# Shaping a nanobody against a bacterial ferredoxin

The target is a ferredoxin from Terriglobia, possibly one domain of the full protein. Its binding site consists mainly of strands and adjoining loops.

Target sequence: MSAAASRARRPTAKTGASTIHKIELDTPDGRHTIECEDSEFVWNAAARAGLRLPSICHQGRCLTCAAKLLKGEVDQAAAVSYFEADRAAGFTLLCTARPRTDLVIETHQQDAMRKHRQAEGLPAPYA

Starting nanobody: QVQLQESGGGLVQAGGSLRLSCAASGRTRHIYNMGWYRQAPGKERELVATITNYGGAEYADSVRGRFTIARDNAKNTVYLQMNSLNPEDTAVYYCNAVRYSFRTGEDYNYWGQGTQVTVSS

Predicted starting complex, target first:
């Protein structure tokens, strides 16, 4: 690859740094693929790519950014109100989700997640 | 397990149209992608079109604008409308579904038996 003569690349950015993951977003407006670093929230990466996904609080509390995780793993440690039952049911809060792997996500799941929270006897804000 | 049943193949004149159907049954939870592939004699199986649960579609360049993939979630059925067919579209068409297992962390591909499409000149 003669592109290796280019000096614009950062040859050592990966050590101790983020890994870039491919995120497929299945949305009511269409299928989108974006890149998201493992240190970055999926919602923010989507916004940078020009997608308008639901959000209000950005704290993992209000469920507005709720989605279904169809493939992959996320880190939700930044969420204020995210429970094991949510993970087991396949929900993720995009505003506090950092990808650990490539992901496939079905967006706009606030109503479904709210119903799940109510069925589990867990907080369902804005319900 | 997921079972896929294709139908709608057949013989058609160049310039004609066909509509393929694929009904999914069984453990259809966590299917995140469905689609159509085709295999002509002596060639490798190639992607034709895929569709997501919300209906996001992608197409191979060779069929874009002529083929349309759609799904009916109530019937767990995916359709491929094939218009402006030419002899190079002749192949066995296979329905595909991709299911992810959170238990194993792996994708599982399911395939139908295939349906023959023959386009005569």
């Amino acid at each position: 690859m003669s592109a290796a003569a280019s000096r614009a690349r950062r040859p050592t950015a990966k050590t101790g740094a983020s890994t870039i993951h491919k995120i497929e977003l299945d949305t009511p407006d269409g299928r989108h693929t974006i890149e998201c670093e493992d240190s970055e929230f999926v919602w923010n990466a989507a916004a940078r790519a020009g997608l308008r996904l639901p959000s209000i609080c950005h704290q993992g509390r209000c469920l507005t950014c709720a989605a279904k995780l169809l493939k992959g793993e996320v880190d939700q440690a930044a969420a204020v109100s995210y429970f094991e039952a949510d993970r087991a049911a396949g929900f993720t809060l995009l505003c506090t989700a950092r990808p650990r792997t490539d992901l496939v996500i079905e967006t706009h799941q606030q109503d479904a997640m709210r119903k799940h929270r109510q069925a589990e006897g867990l907080p369902a804000p804005y319900a | 397990q997921v079972q896929l049943q294709e139908s709608g193949g057949g013989l058609v004149q160049a310039g004609g149209s066909l509509r393929l159907s694929c009904a999914a049954s069984g453990r259809t939870r966590h299917i995140y992608n469905m689609g159509w592939y085709r295999q002509a004699p002596g060639k490798e199986r190639e992607l034709v079109a895929t569709i997501t649960n919300y209906g996001g579609a992608e197409y191979a360049d060779s069929v874009r604008g002529r083929f349309t993939i759609a799904r009916d979630n109530a019937k767990n059925t995916v359709y491929l409308q094939m218009n402006s067919l030419n002899p190079e579209d002749t192949a066995v068409y296979y329905c595909n579904a991709v299911r992810y297992s959170f238990r194993t962390g792996e994708d599982y591909n399911y395939w139908g038996q295939g349906t023959q499409v023959t386009v005569s000149s």

Numbering is sequential along each chain, without an antibody scheme. The binder's CDR2 loop meets the target around Asp26 and Arg31, while CDR1 and CDR3 lie around target Leu70 and Lys71. All structures and binding effects described here come from computation rather than measurement.

## Round 1: Positions 54, 55, 58 and 102

The binder receives tryptophan in place of Tyr54 and leucine in place of Gly55, Glu58 and Phe102. Tyr54 lies against target residues 26–28, Glu106 and Thr107, while Gly55 has no steady partner. Glu58 forms a salt bridge with target Arg31, and Phe102 covers target Leu69 and Leu70.

In simulations of the complex, this variant is predicted to bind far less favorably than the starting design, which remains the current lead. No reliable binding geometry emerges. Losing the salt bridge may contribute, but the four effects cannot be separated.

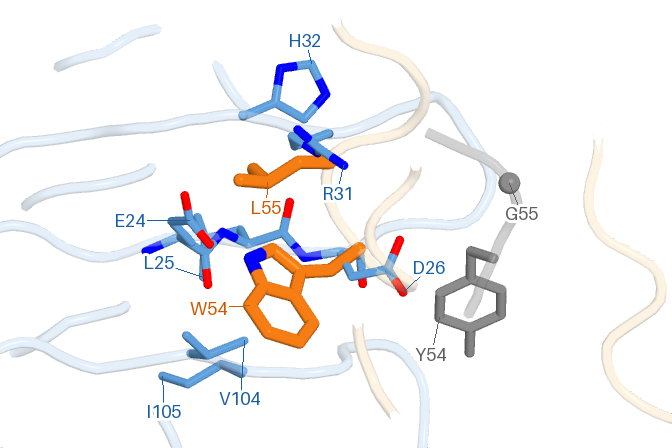
Trp54 and Leu55 are overlaid on the earlier pose near target Asp26 and Arg31, with old side chains gray, new ones orange and target residues blue. These views use one predicted model apiece and draw its polar contacts as dashes; the text goes by what most predictions agree on, which may be fewer bonds.

## Round 2: Position 100

This round puts arginine in place of Tyr100, which rests on target Lys71 and Gly72.

When arginine is introduced, predicted binding declines sharply, and the binder's placement becomes uncertain. A positive charge beside target Lys71 is plausibly a poor exchange for a ring that can lie along its hydrocarbon stem.

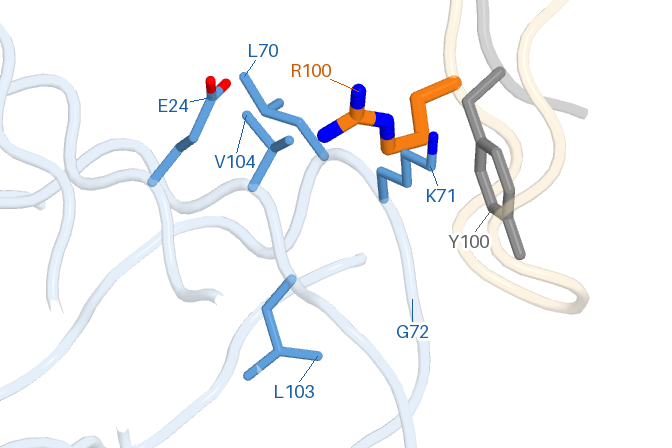
Arg100 is overlaid on the earlier pose near target Lys71 and Gly72.

## Round 3: Position 32

The substitution is tryptophan in place of Tyr32, which nestles against target Leu70, Lys71 and Val104.

The effect on predicted binding is strongly negative, leaving no dependable contacts to inspect. The larger ring may not fit the space that tyrosine fills.

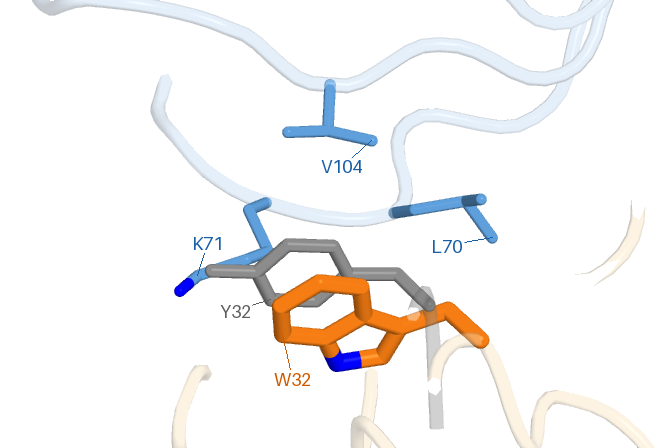
Tryptophan in place of Tyr32 appears with target Leu70, Lys71 and Val104.

## Round 4: Positions 50, 53, 100 and 102

The variant has tryptophan in place of Thr50, tyrosine in place of Asn53, glutamate in place of Tyr100 and histidine in place of Phe102. Thr50 hydrogen-bonds to target Arg31, and the Asn53 backbone to target Asp26. The two original rings cover target residues 69–72.

Here modelled binding suffers greatly, and the arrangement is unresolved. Glutamate might complement target Lys71, but any such attraction fails to rescue this combination.

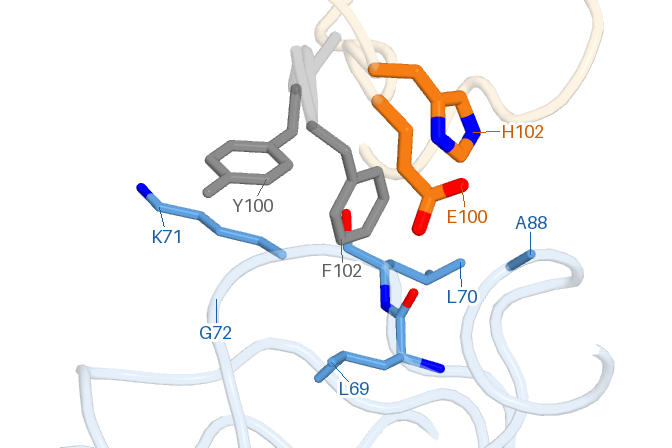
Glu100 and His102 are overlaid on the earlier pose near target Leu69, Leu70 and Lys71.

## Round 5: Positions 32, 54, 100 and 102

This round combines tryptophan in place of Tyr32, histidine in place of Tyr54, and leucine in place of Tyr100 and Phe102. Tyr54 lies by target Asp26, and the other rings surround target Leu70 and Lys71.

The variant is predicted to bind much less favorably than the current lead and has no clear orientation. Trp32, already harmful alone, could suffice to explain this.

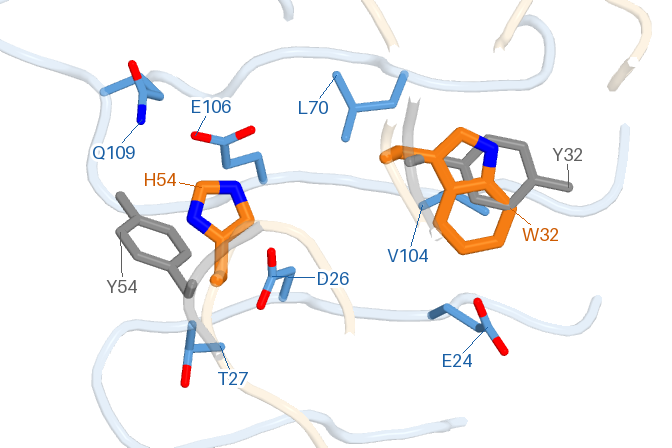
His54 and Trp32 are overlaid on the earlier pose near target Asp26, Leu70 and Val104.

## Round 6: Positions 50, 53, 100 and 107

The binder takes phenylalanine in place of Thr50 and Tyr100, isoleucine in place of Asn53, and histidine in place of Asp107. Thr50 and Asn53 bond to target Arg31 and Asp26, respectively. Tyr100 touches target Lys71, with which binder Asp107 forms a salt bridge.

With these introduced, computed binding declines steeply. No trustworthy complex results, though removing the charge partner of target Lys71 is one possible cause.

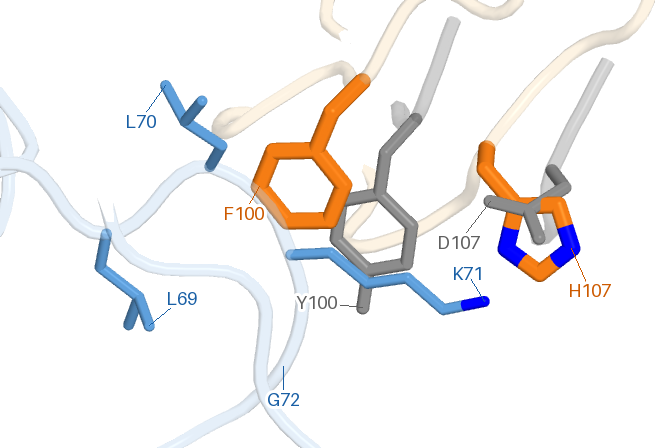
Binder His107 and Phe100 are overlaid on the earlier pose near target Lys71 and Gly72.

## Round 7: Positions 33, 52, 56 and 100

The substitutions are serine in place of Asn33 and Gly56, leucine in place of Thr52, and isoleucine in place of Tyr100. Asn33 grazes target Arg31, to which the Gly56 backbone bonds. Thr52 hydrogen-bonds to target Asp26, and Tyr100 meets target Lys71.

The predicted effect is heavily negative, with no settled geometry. Leucine cannot supply threonine's hydroxyl bond, which may account for part of the loss.

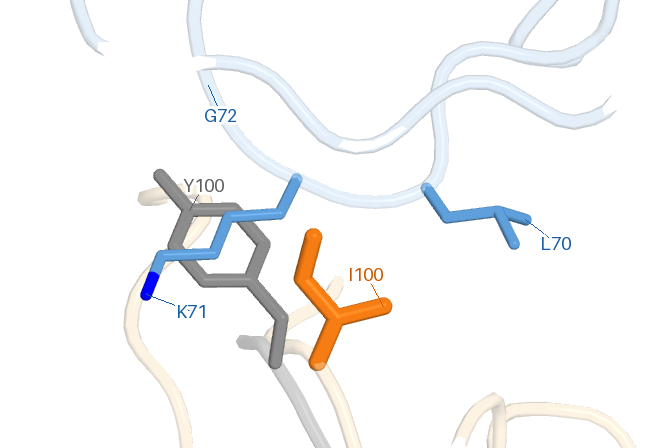
Ile100 is overlaid on the earlier pose near target Leu70, Lys71 and Gly72.

## Round 8: Positions 55, 58, 100 and 102

This variant carries histidine in place of Gly55, tyrosine in place of Glu58, lysine in place of Tyr100 and alanine in place of Phe102. Gly55 lacks a steady contact, Glu58 pairs with target Arg31, and the original rings cover target residues 69–72.

Predicted binding suffers severely, and the new contacts cannot be assigned. Lost packing and added positive charge near target Lys71 are plausible reasons.

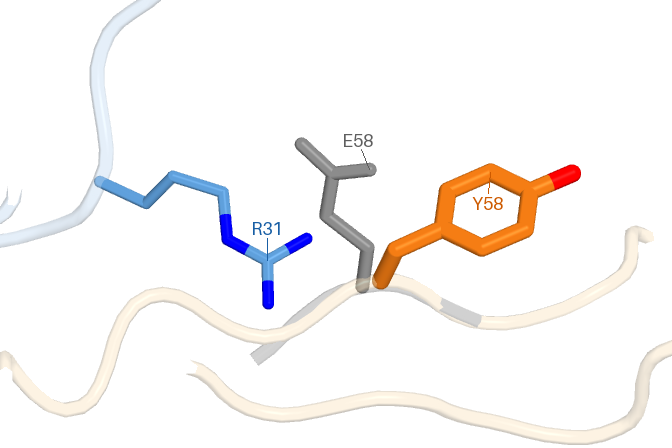
Tyr58 is overlaid on the earlier pose beside target Arg31.

## Round 9: Position 56

The starting design receives asparagine in place of Gly56, whose backbone hydrogen-bonds to target Arg31.

In simulations, this variant is predicted to bind more favorably, and it becomes the current lead. Asn56 keeps the backbone bond, rests on target Gly30, and adds hydrogen bonds to target Asp26 and the backbone of target Thr27. Its short amide apparently reaches polar groups that glycine leaves unused.

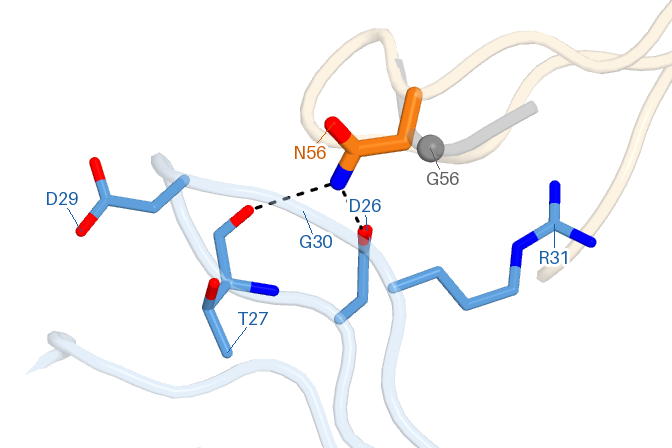
Asparagine in place of Gly56 appears with target Asp26, Thr27, Gly30 and Arg31.

## Round 10: Positions 50, 53, 54 and 100

This round puts leucine in place of Thr50, threonine in place of Asn53, asparagine in place of Tyr54 and phenylalanine in place of Tyr100. In the current lead, Thr50 grazes target Arg31, Asn53 bonds to target Glu106, Tyr54 bridges target residues 26–28 and 106–109, and Tyr100 covers target Lys71 and Gly72.

When these enter the current lead, predicted binding declines sharply. Leu50 and Phe100 preserve their predecessors' contacts, but Thr53 loses its hydrogen bond. Asn54 retains only target Asp26 and Glu106, suggesting that a small side chain cannot span this surface.

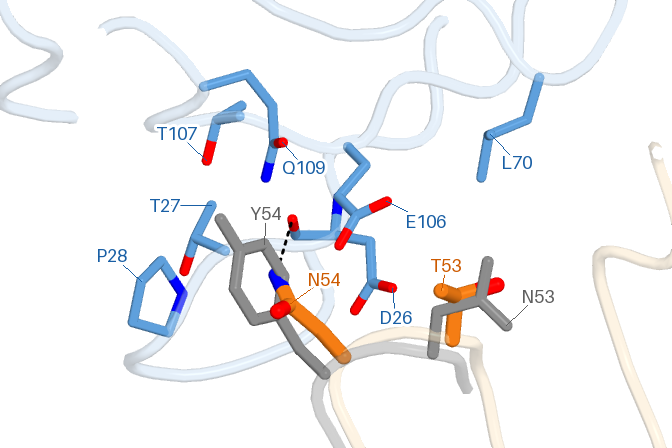
Asn54 and Thr53 appear with target Asp26, Pro28, Glu106 and Thr107.

## Round 11: Positions 54, 58, 100 and 102

The binder takes tryptophan in place of Tyr54 and Tyr100, aspartate in place of Glu58, and tyrosine in place of Phe102. Tyr54 bridges the same two target segments, Glu58 pairs with target Arg31, and the CDR3 rings cover target residues 69–72.

The effect on computed binding is positive, and all four are carried forward. Trp54 keeps target residues 26–28 and Thr107 and now leans on target His108, giving up target Glu106 and Gln109. Trp100 preserves its predecessor's packing, whereas Asp58 only brushes target Arg31 and Tyr102 has no steady partner. Binder His30 gains a bond to the target Leu70 backbone, and Asn53 settles against target Glu106. Broader rings may help, but no substitution is isolated.

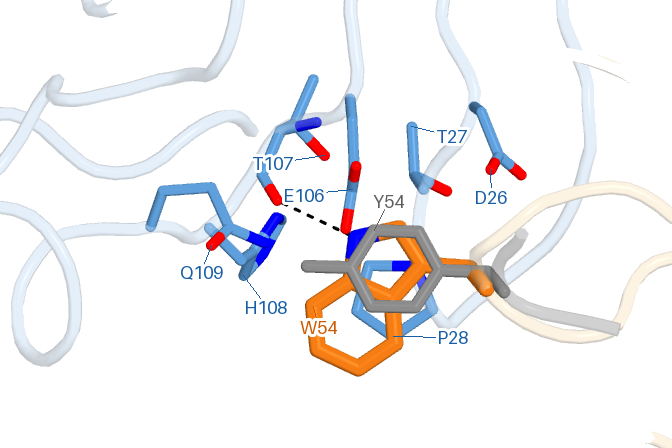
Tryptophan in place of Tyr54 appears with target Asp26, Pro28, Thr107 and His108.

## Round 12: Positions 29, 53, 56 and 100

The variant has valine in place of Arg29, isoleucine in place of Asn53, glycine in place of Asn56 and phenylalanine in place of Trp100. Arg29 bonds to the target Ala88 backbone, Asn53 to target Asp26 and Glu106, and Asn56 to target Asp26 and Thr27. Trp100 covers target Lys71 and Gly72.

Modelled binding suffers greatly, and no reliable placement is found. Removing three hydrogen-bonding side chains, including the helpful Asn56, probably contributes.

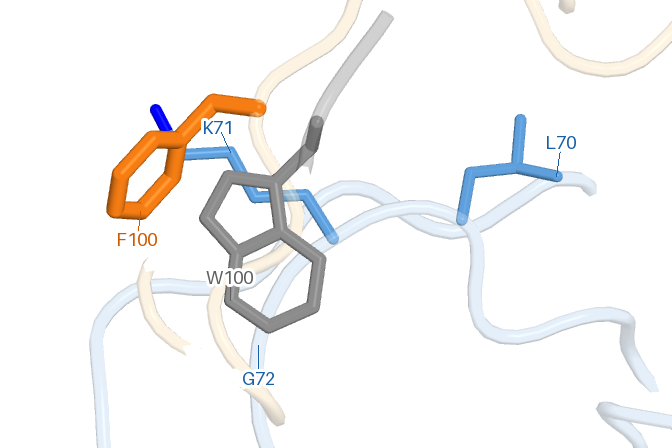
Phe100 is overlaid on the earlier pose near target Leu70, Lys71 and Gly72.

## Round 13: Position 52

The substitution is serine in place of Thr52, which hydrogen-bonds to target Asp26 and presses against it and target Arg31.

The variant is predicted to bind about as favorably as the current lead, so threonine stays. Serine keeps the hydrogen bond and the contact with target Arg31, while contacts shift at binder Asn56, Trp100 and Tyr102. The hydroxyl seems to matter more than the methyl group.

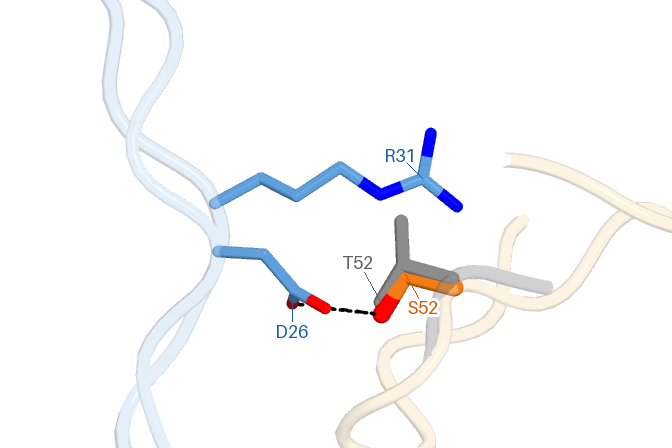
Serine in place of Thr52 appears with target Asp26 and Arg31.

## Round 14: Position 99

This round puts glutamine in place of Arg99, which makes no lasting target contact.

When glutamine is introduced, predicted binding improves, giving a new current lead. Gln99 also lacks a steady partner, so its own contacts do not explain the gain. Elsewhere, Tyr102 engages target Lys71 and the Gly72 backbone, Trp100 releases target Gly72, and Asn56 bonds to the target Gly30 backbone. An indirect adjustment of CDR3 is possible.

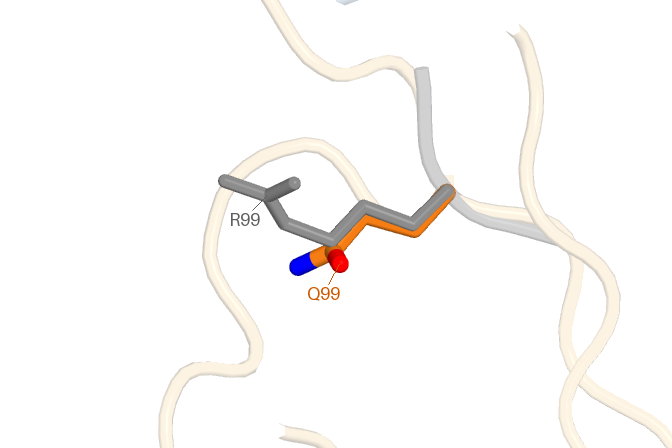
Glutamine in place of Arg99 is shown with no target residue near enough to draw.

## Round 15: Positions 30, 52, 56 and 107

The binder receives tyrosine in place of His30 and Asn56, arginine in place of Thr52, and alanine in place of Asp107. His30 skims target Leu69 and Leu70, Thr52 and Asn56 bond to target Asp26, and Asp107 pairs with target Lys71.

The predicted effect is strongly negative, and the geometry is uncertain. Crowding around target Asp26 and the lost salt bridge may both contribute.

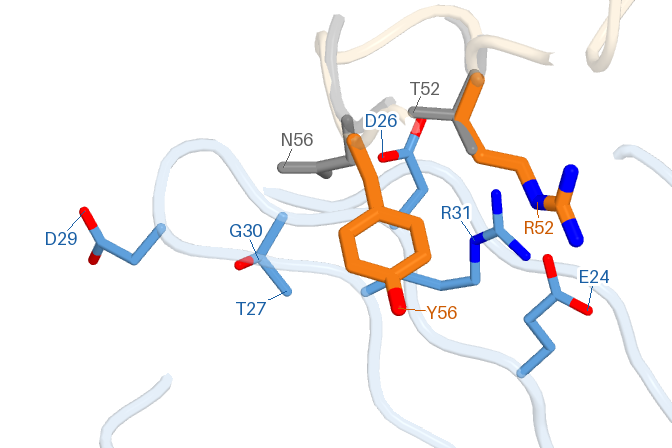
Tyr56 and Arg52 are overlaid on the earlier pose near target Asp26, Gly30 and Arg31.

## The resulting design

The best design comes from round 14 and is predicted to bind far better than the start, with a confidently modelled interface. It carries Trp54, Asn56, Asp58, Gln99, Trp100 and Tyr102.

Final sequence: QVQLQESGGGLVQAGGSLRLSCAASGRTRHIYNMGWYRQAPGKERELVATITNWGNADYADSVRGRFTIARDNAKNTVYLQMNSLNPEDTAVYYCNAVQWSYRTGEDYNYWGQGTQVTVSS

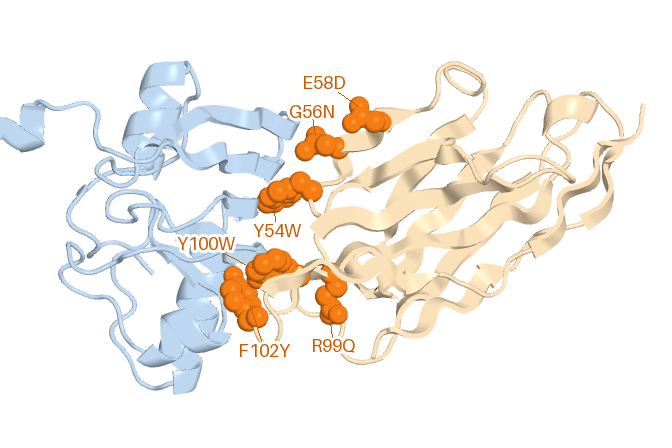
The whole complex shows the target in pale blue, the binder in pale orange and the substituted side chains as orange spheres.

## What this target wants

Around target Asp26, the predictions favor compact polar side chains on the binder: a hydroxyl at 52 and asparagine at 56. Beside them, binder Asn53 bonds to target Glu106, and a large aromatic at 54 spans target Pro28 and His108.

Around target Lys71, the favored design keeps Tyr32 and aromatic rings at 100 and 102. Acidic side chains at binder positions 58 and 107 pair with target Arg31 and Lys71, although neither is tested alone. Just off the interface, glutamine is favored over arginine at 99.

The predictions argue most clearly against tryptophan at 32 and arginine at 100. Combined substitutions also caution against shrinking the ring at 54, placing bulky residues at 52 or 56, and removing either acidic partner.